Q: How does this starting nanobody sit on its target, a glutathione peroxidase from Agaricomycetes?

Target: MAVKDFVNDTIAQNQVTIFSKSWCPYCKRAKGLFASDYSDVKVKVIELDERDDGDAIQAALLELTGQRTVPNVFINKKHVGGSDAVYALHAKDGVAPLLA

Starting binder: QVQLVESGGGMVQPGGSLRLSCAASGFTFSDYLMSWVRRAPGKGPEWVSVIGIPADLPSYADSVEGRFTISRDNAKNTLYLQMNSLKPEDTALYYCARHDKKYYYEGPAYWGQGTQVTVSS

Backbone model:
Amino acid sequence: MAVKDFVNDTIAQNQVTIFSKSWCPYCKRAKGLFASDYSDVKVKVIELDERDDGDAIQAALLELTGQRTVPNVFINKKHVGGSDAVYALHAKDGVAPLLA
Amino acid sequence: QVQLVESGGGMVQPGGSLRLSCAASGFTFSDYLMSWVRRAPGKGPEWVSVIGIPADLPSYADSVEGRFTISRDNAKNTLYLQMNSLKPEDTALYYCARHDKKYYYEGPAYWGQGTQVTVSS
């Protein structure tokens, strides 16, 4: 079983995982936050628009989290949400505790 | 009823600049993600740039980053593309495109007629 296993494995194997579309400005915003304010953290980015199985991954994410939109962000297996959710968490100093 | 009308195209020498405009009508412009897409001779459509809601975070294809600037004026229902340092490979028909409001992440859903940009030495 490729898609659900791939999603779960990717989330489990990476401290930060962002499911993204390469053109999406909200995805760029989320990636930018980590690049600027958490630059020592390795971020795994899965660009759904650059994969043949992107739609299947998106459907698996909807089933797993209830979220269909991109970006779809995970920190240490915890589902954080989209761009607004990540920025809100960052604003209250909540990202660093999740990274630990 | 939805209309997207591009203008500002033309012929320009390499290194030149052009400013494209897209007049939008028939919908609440400020509610939608807007893109520029181009089609070069003999090629399929290529996404160029997108501007979000609010318009504080544009995104660009690697091939145009640093040279092109997307902007919008919600009071005038107009989308812009400032194109600087133009190259022959930028020659294409440039389309203004609107994304779906709810399904913005699926890409552009509605397209204008396009405006021709020709960069020739």

A: It has no reliably predicted placement, so its contacts are unknown. All structures and binding changes here are computed, not measured. Each round is compared with the baseline, the best design so far. Residues are numbered sequentially along each chain and are the binder's unless marked as the target's.

Q: How does E106->S, in CDR3, alter the interaction?

A: The predicted interaction is diminished. Neither version has a dependable pose to explain why.

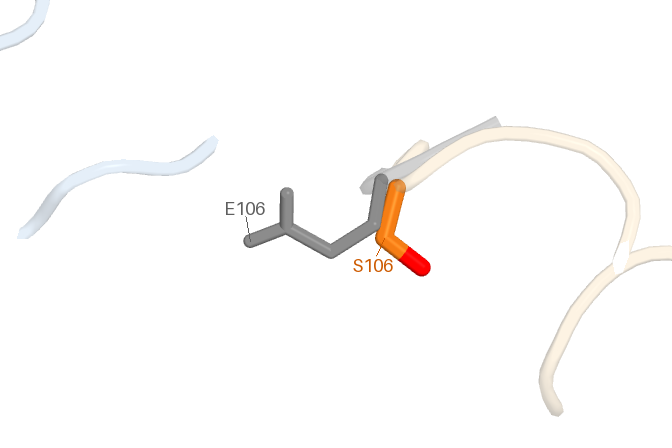
E106->S, old binder overlaid on the new pose, with the old side chain gray, the new orange, and no target residue (otherwise blue) near enough to draw. The close-ups each come from a single predicted structure, whose polar contacts are dashed; a bond that most other predictions lack is treated as absent in the text.

Q: Does S59->R/Y104->T, spanning CDR2 and CDR3, leave binding better or worse than the baseline?

A: Worse, by prediction. The placement stays uncertain, and the two effects can't be separated.

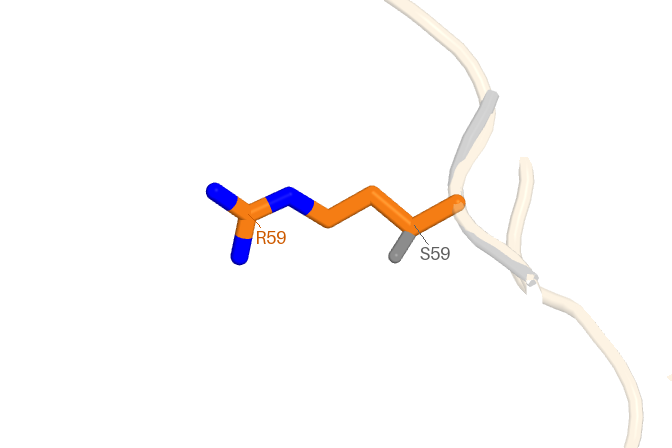
S59->R, old binder overlaid on the new pose, with no target residue in range.

Q: Is Y104->V alone predicted to bind more strongly?

A: No, more weakly. Valine removes the aromatic ring, but no trustworthy contacts show what that costs.

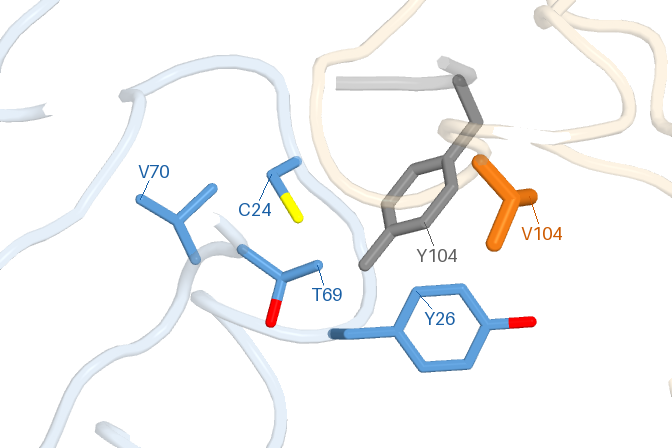
Y104->V with target C24, Y26, T69 and V70.

Q: Would dropping Y104->A mean missing a better binder?

A: No, modelled binding declines with just a methyl group here, and the pose remains unsettled.

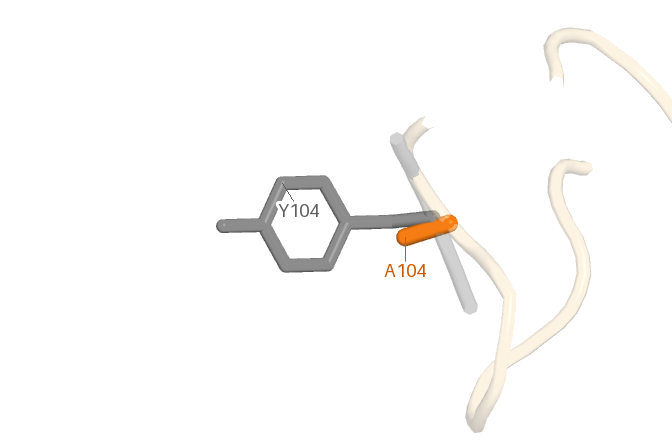
Y104->A, old binder overlaid on the new pose, with no target residue nearby.

Q: Summarise the consequence of Y104->I.

A: Reduced predicted binding, again without a clear pose. Together with valine and alanine, this suggests aliphatic side chains can't stand in for the tyrosine.

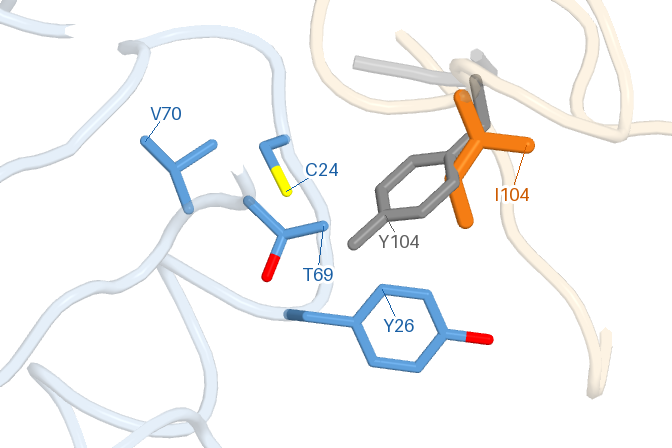
Y104->I with target C24, Y26, T69 and V70.

Q: Is L33->D, in CDR1, worth pursuing?

A: No, it is expected to bind worse. A charge replaces a hydrophobic group, in surroundings that remain unresolved.

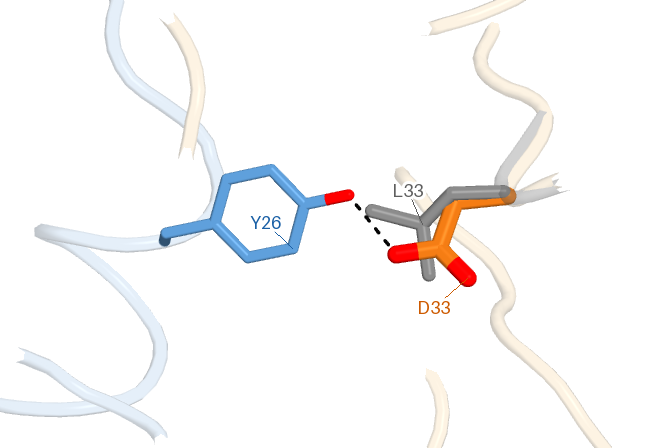
L33->D with target Y26, old binder overlaid on the new pose.

Q: What does Y105->P, in CDR3, do to the interaction?

A: The computed interaction weakens. Proline may constrain the loop, though there is no firm pose to check.

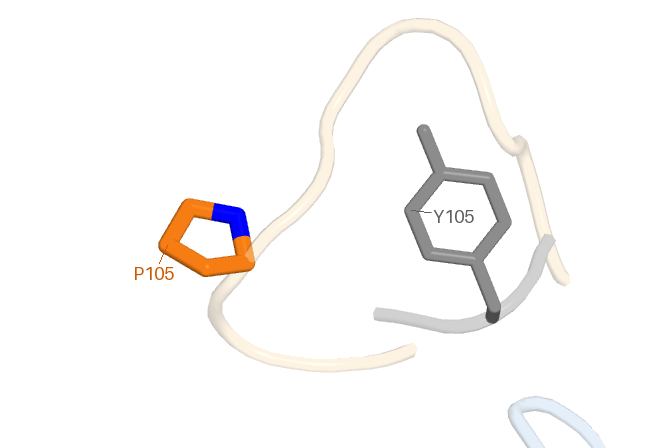
Y105->P, old binder overlaid on the new pose, with no target residue in range.

Q: Is binding better or worse with I53->Y/Y105->K, in CDR2 and CDR3?

A: Worse in the model. Docking is still ambiguous, and neither mutation can be singled out.

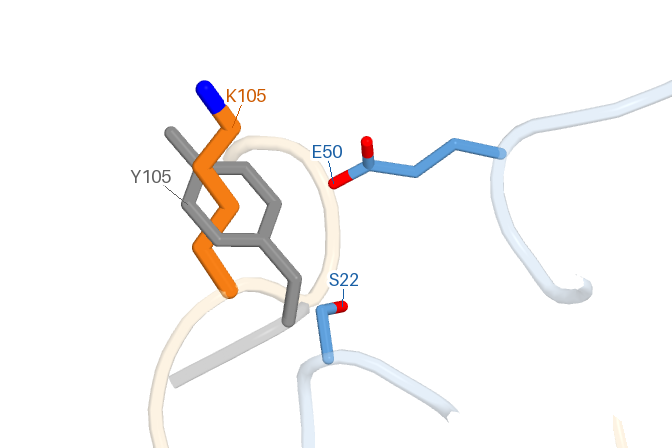
Y105->K with target S22 and E50, old binder overlaid on the new pose.

Q: Should S59->D bind more strongly?

A: No, it is predicted to bind more weakly. Where the added charge sits is uncertain.

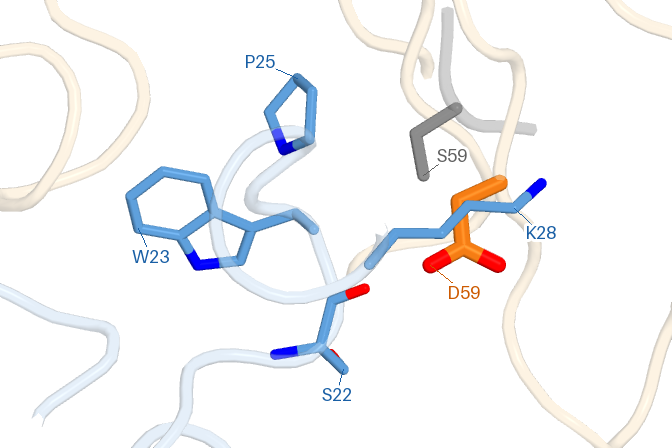
S59->D with target S22, W23, P25 and K28.

Q: I'm tempted to drop P108->F, in CDR3. Would I miss a better binder?

A: No, predicted binding falls, with no reliable contacts to explain it. The starting design is still the baseline.

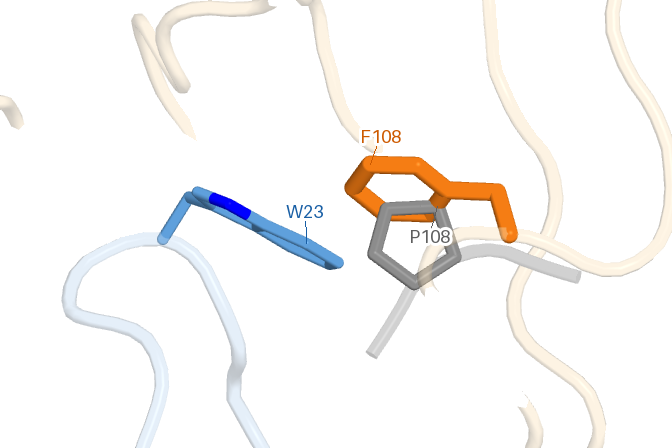
P108->F with target W23, old binder overlaid on the new pose.

Q: Sum up the effect of G52->A, in CDR2.

A: Greatly enhanced predicted binding, making this the new baseline. The binder now takes a defined pose, with A52 against target P25 and Y26. The methyl group probably fills a small space beside those rings on the target helix, and may also steady the loop.

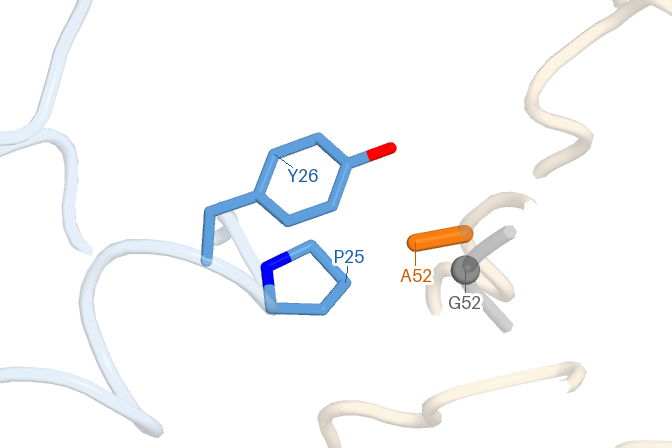
G52->A with target P25 and Y26.

Q: In that pose, L57 of CDR2 rests against target P25, Y26 and R29. Is L57->G worth pursuing?

A: No, it is predicted to bind far worse, and the defined pose disappears. Glycine leaves nothing to cover that helical patch and may loosen CDR2, so leucine stays.

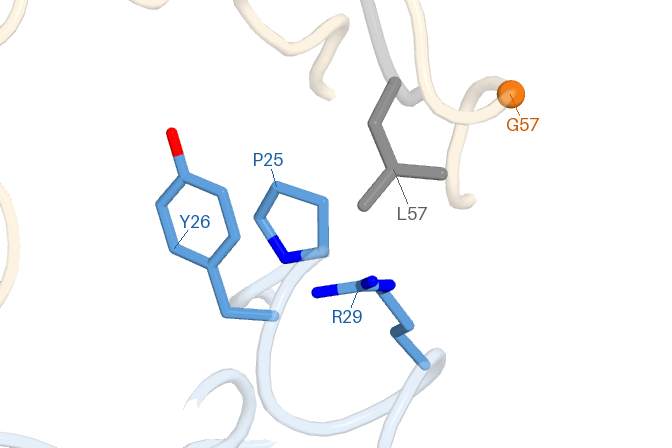
L57->G with target P25, Y26 and R29.

Q: H99 in CDR3 lies against target W23. How does H99->F alter the interaction?

A: The modelled interaction is enhanced, and F99 joins A52 in the baseline. It meets the same target W23, so the likely advantage is a less polar ring that better suits tryptophan's broad indole.

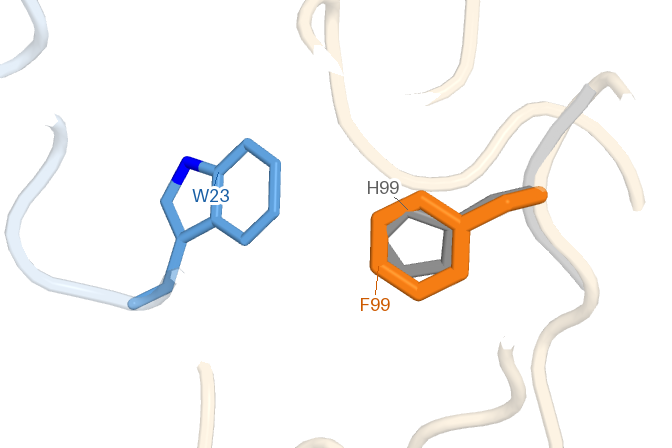
H99->F with target W23.

Q: L33 only grazes target Y26. Does L33->Q leave binding better or worse?

A: Far worse, by prediction. Q33 brushes target W23 and Y26, and framework W47 gains a hydrogen bond to target S22, so the contacts don't explain the loss. Since aspartate also fared worse, this position may need a nonpolar side chain.

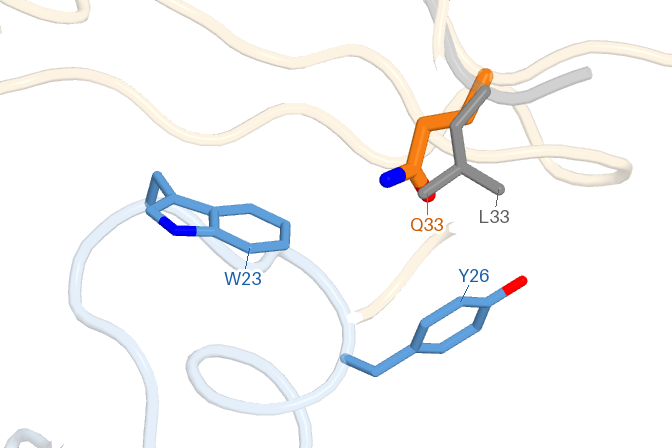
L33->Q with target W23 and Y26.

Q: L57 covers target P25, Y26 and R29, while G107 in CDR3 just reaches target W23. Is L57->F/G107->L predicted to bind more strongly?

A: No, much more weakly. F57 keeps the same partners, and L107 has no consistent target contact. E106 also ceases to sit near the like-charged target D55, which ought to help. Added bulk may disturb CDR3 or the fit at 57, but this round can't distinguish them.

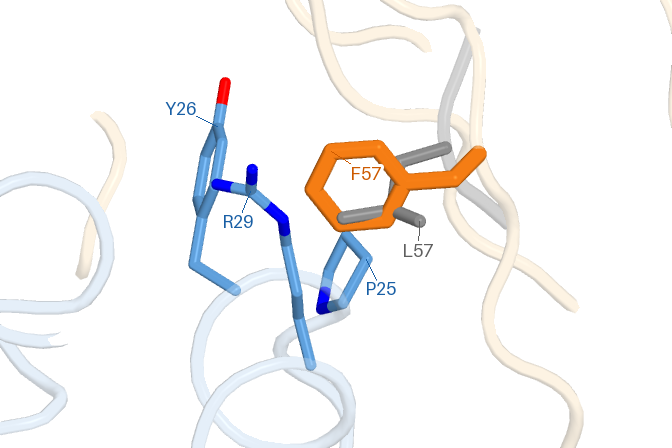
L57->F with target P25, Y26 and R29.

Q: V50 in CDR2 nestles against target W23 and P25. Would skipping V50->A cost me a better binder?

A: No, computed binding declines sharply. A50 still meets target P25 but loses target W23. That lost packing probably outweighs any relief from E106 again leaving target D55.

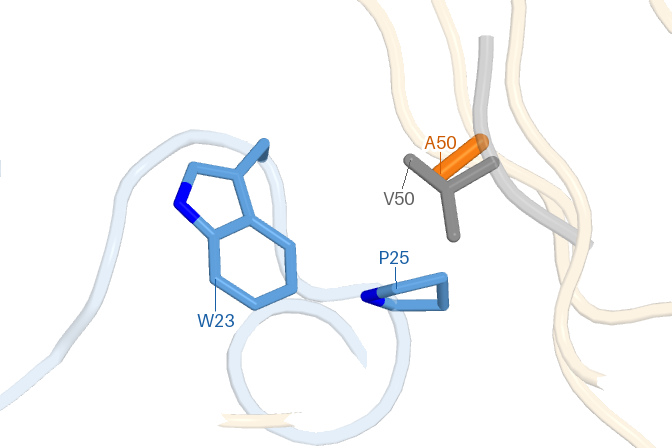
V50->A with target W23 and P25.

Q: In CDR2, the I53 backbone hydrogen-bonds to target Y26, and P58 skims target P25 and K28. Summarise the consequence of I53->L/P58->K.

A: Enhanced predicted binding, so both mutations enter the baseline. L53 keeps the hydrogen bond and K58 the light contacts, while L57 loses its packing against target P25. None of this explains the gain, and neither mutation can take the credit alone.

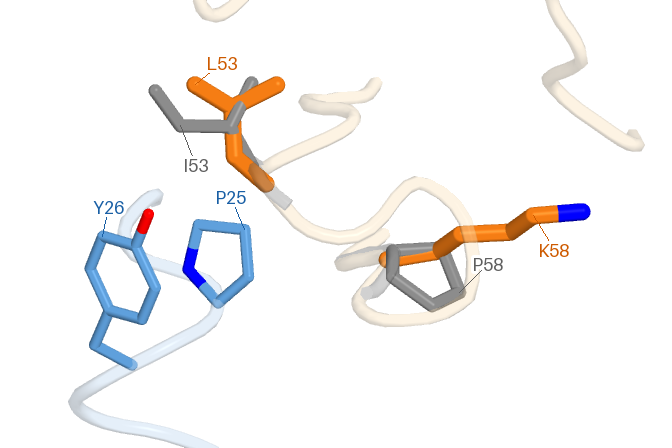
I53->L/P58->K with target P25 and Y26.

Q: F99 sits against target W23. Y105 makes a backbone hydrogen bond to target K21 and leans on target R68 and T69. Is F99->M/Y105->F worth pursuing?

A: No, it is expected to bind far worse. M99 still meets target W23, but F105 only brushes target K21 and Q58. W47 loses its packing with target S22, and Y104 with target Y26, although L33 now presses on that tyrosine. Removing the Y105 hydroxyl may shift CDR3, but losing the ring at 99 could also matter.

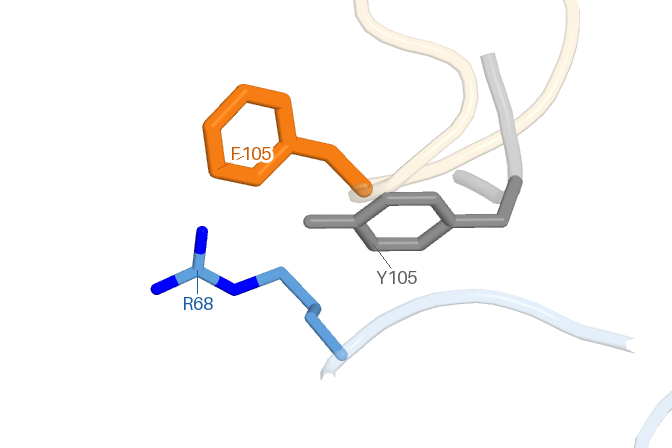
Y105->F with target R68, old binder overlaid on the new pose.

Q: Y104 contacts target Y26 and T69. How does Y104->P change the interaction?

A: The predicted interaction is greatly diminished. P104 loses both partners and scarcely reaches target W23. The large ring probably bridges the target's helix and neighbouring loop, consistent with the earlier losses on replacing it.

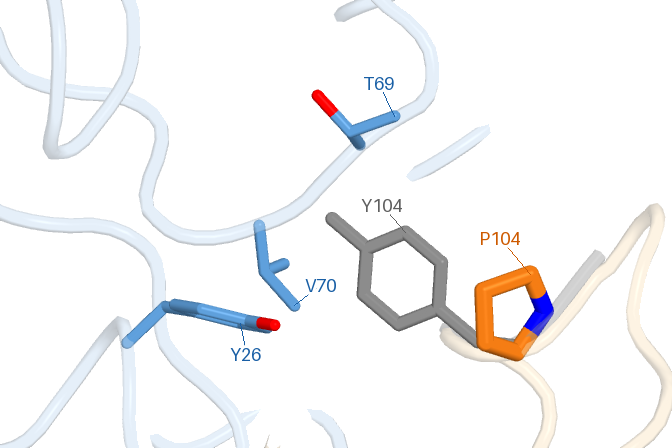
Y104->P with target Y26, T69 and V70.

Q: Which design ranks best overall?

A: The one carrying G52->A/I53->L/P58->K/H99->F. It is predicted to bind far better than the start, with moderate confidence in its interface.

Its sequence: QVQLVESGGGMVQPGGSLRLSCAASGFTFSDYLMSWVRRAPGKGPEWVSVIALPADLKSYADSVEGRFTISRDNAKNTLYLQMNSLKPEDTALYYCARFDKKYYYEGPAYWGQGTQVTVSS

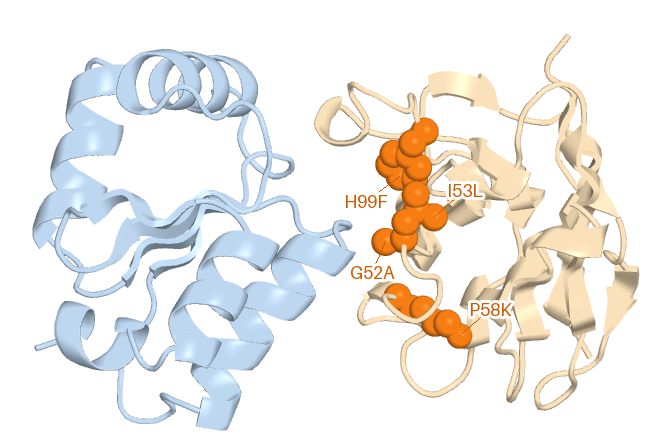
The final complex, target pale blue and binder pale orange, with side chains that differ from the start as orange spheres.

Q: What does this target want from a binder?

A: The predictions favor nonpolar packing around target W23, P25 and Y26. W47, V50 and F99 gather around the tryptophan, with phenylalanine preferred to histidine at 99. A small alanine at 52 meets target P25 and Y26, and L57 covers target Y26 and R29. Tyrosines are favored at 104, spanning target Y26 and T69, and at 105, against target R68 and T69.

Polar contacts complete the modelled interface. L53 and Y105 make backbone hydrogen bonds to target Y26 and K21 respectively, and S59 bonds to the target W23 backbone. Framework E65, never varied, forms a salt bridge with target K28.

The predictions favor keeping L53 and K58 as a pair. They argue against glycine at 52 or 57, trimming V50, polar side chains at 33, aspartate at 59, and replacing either Y104 or Y105.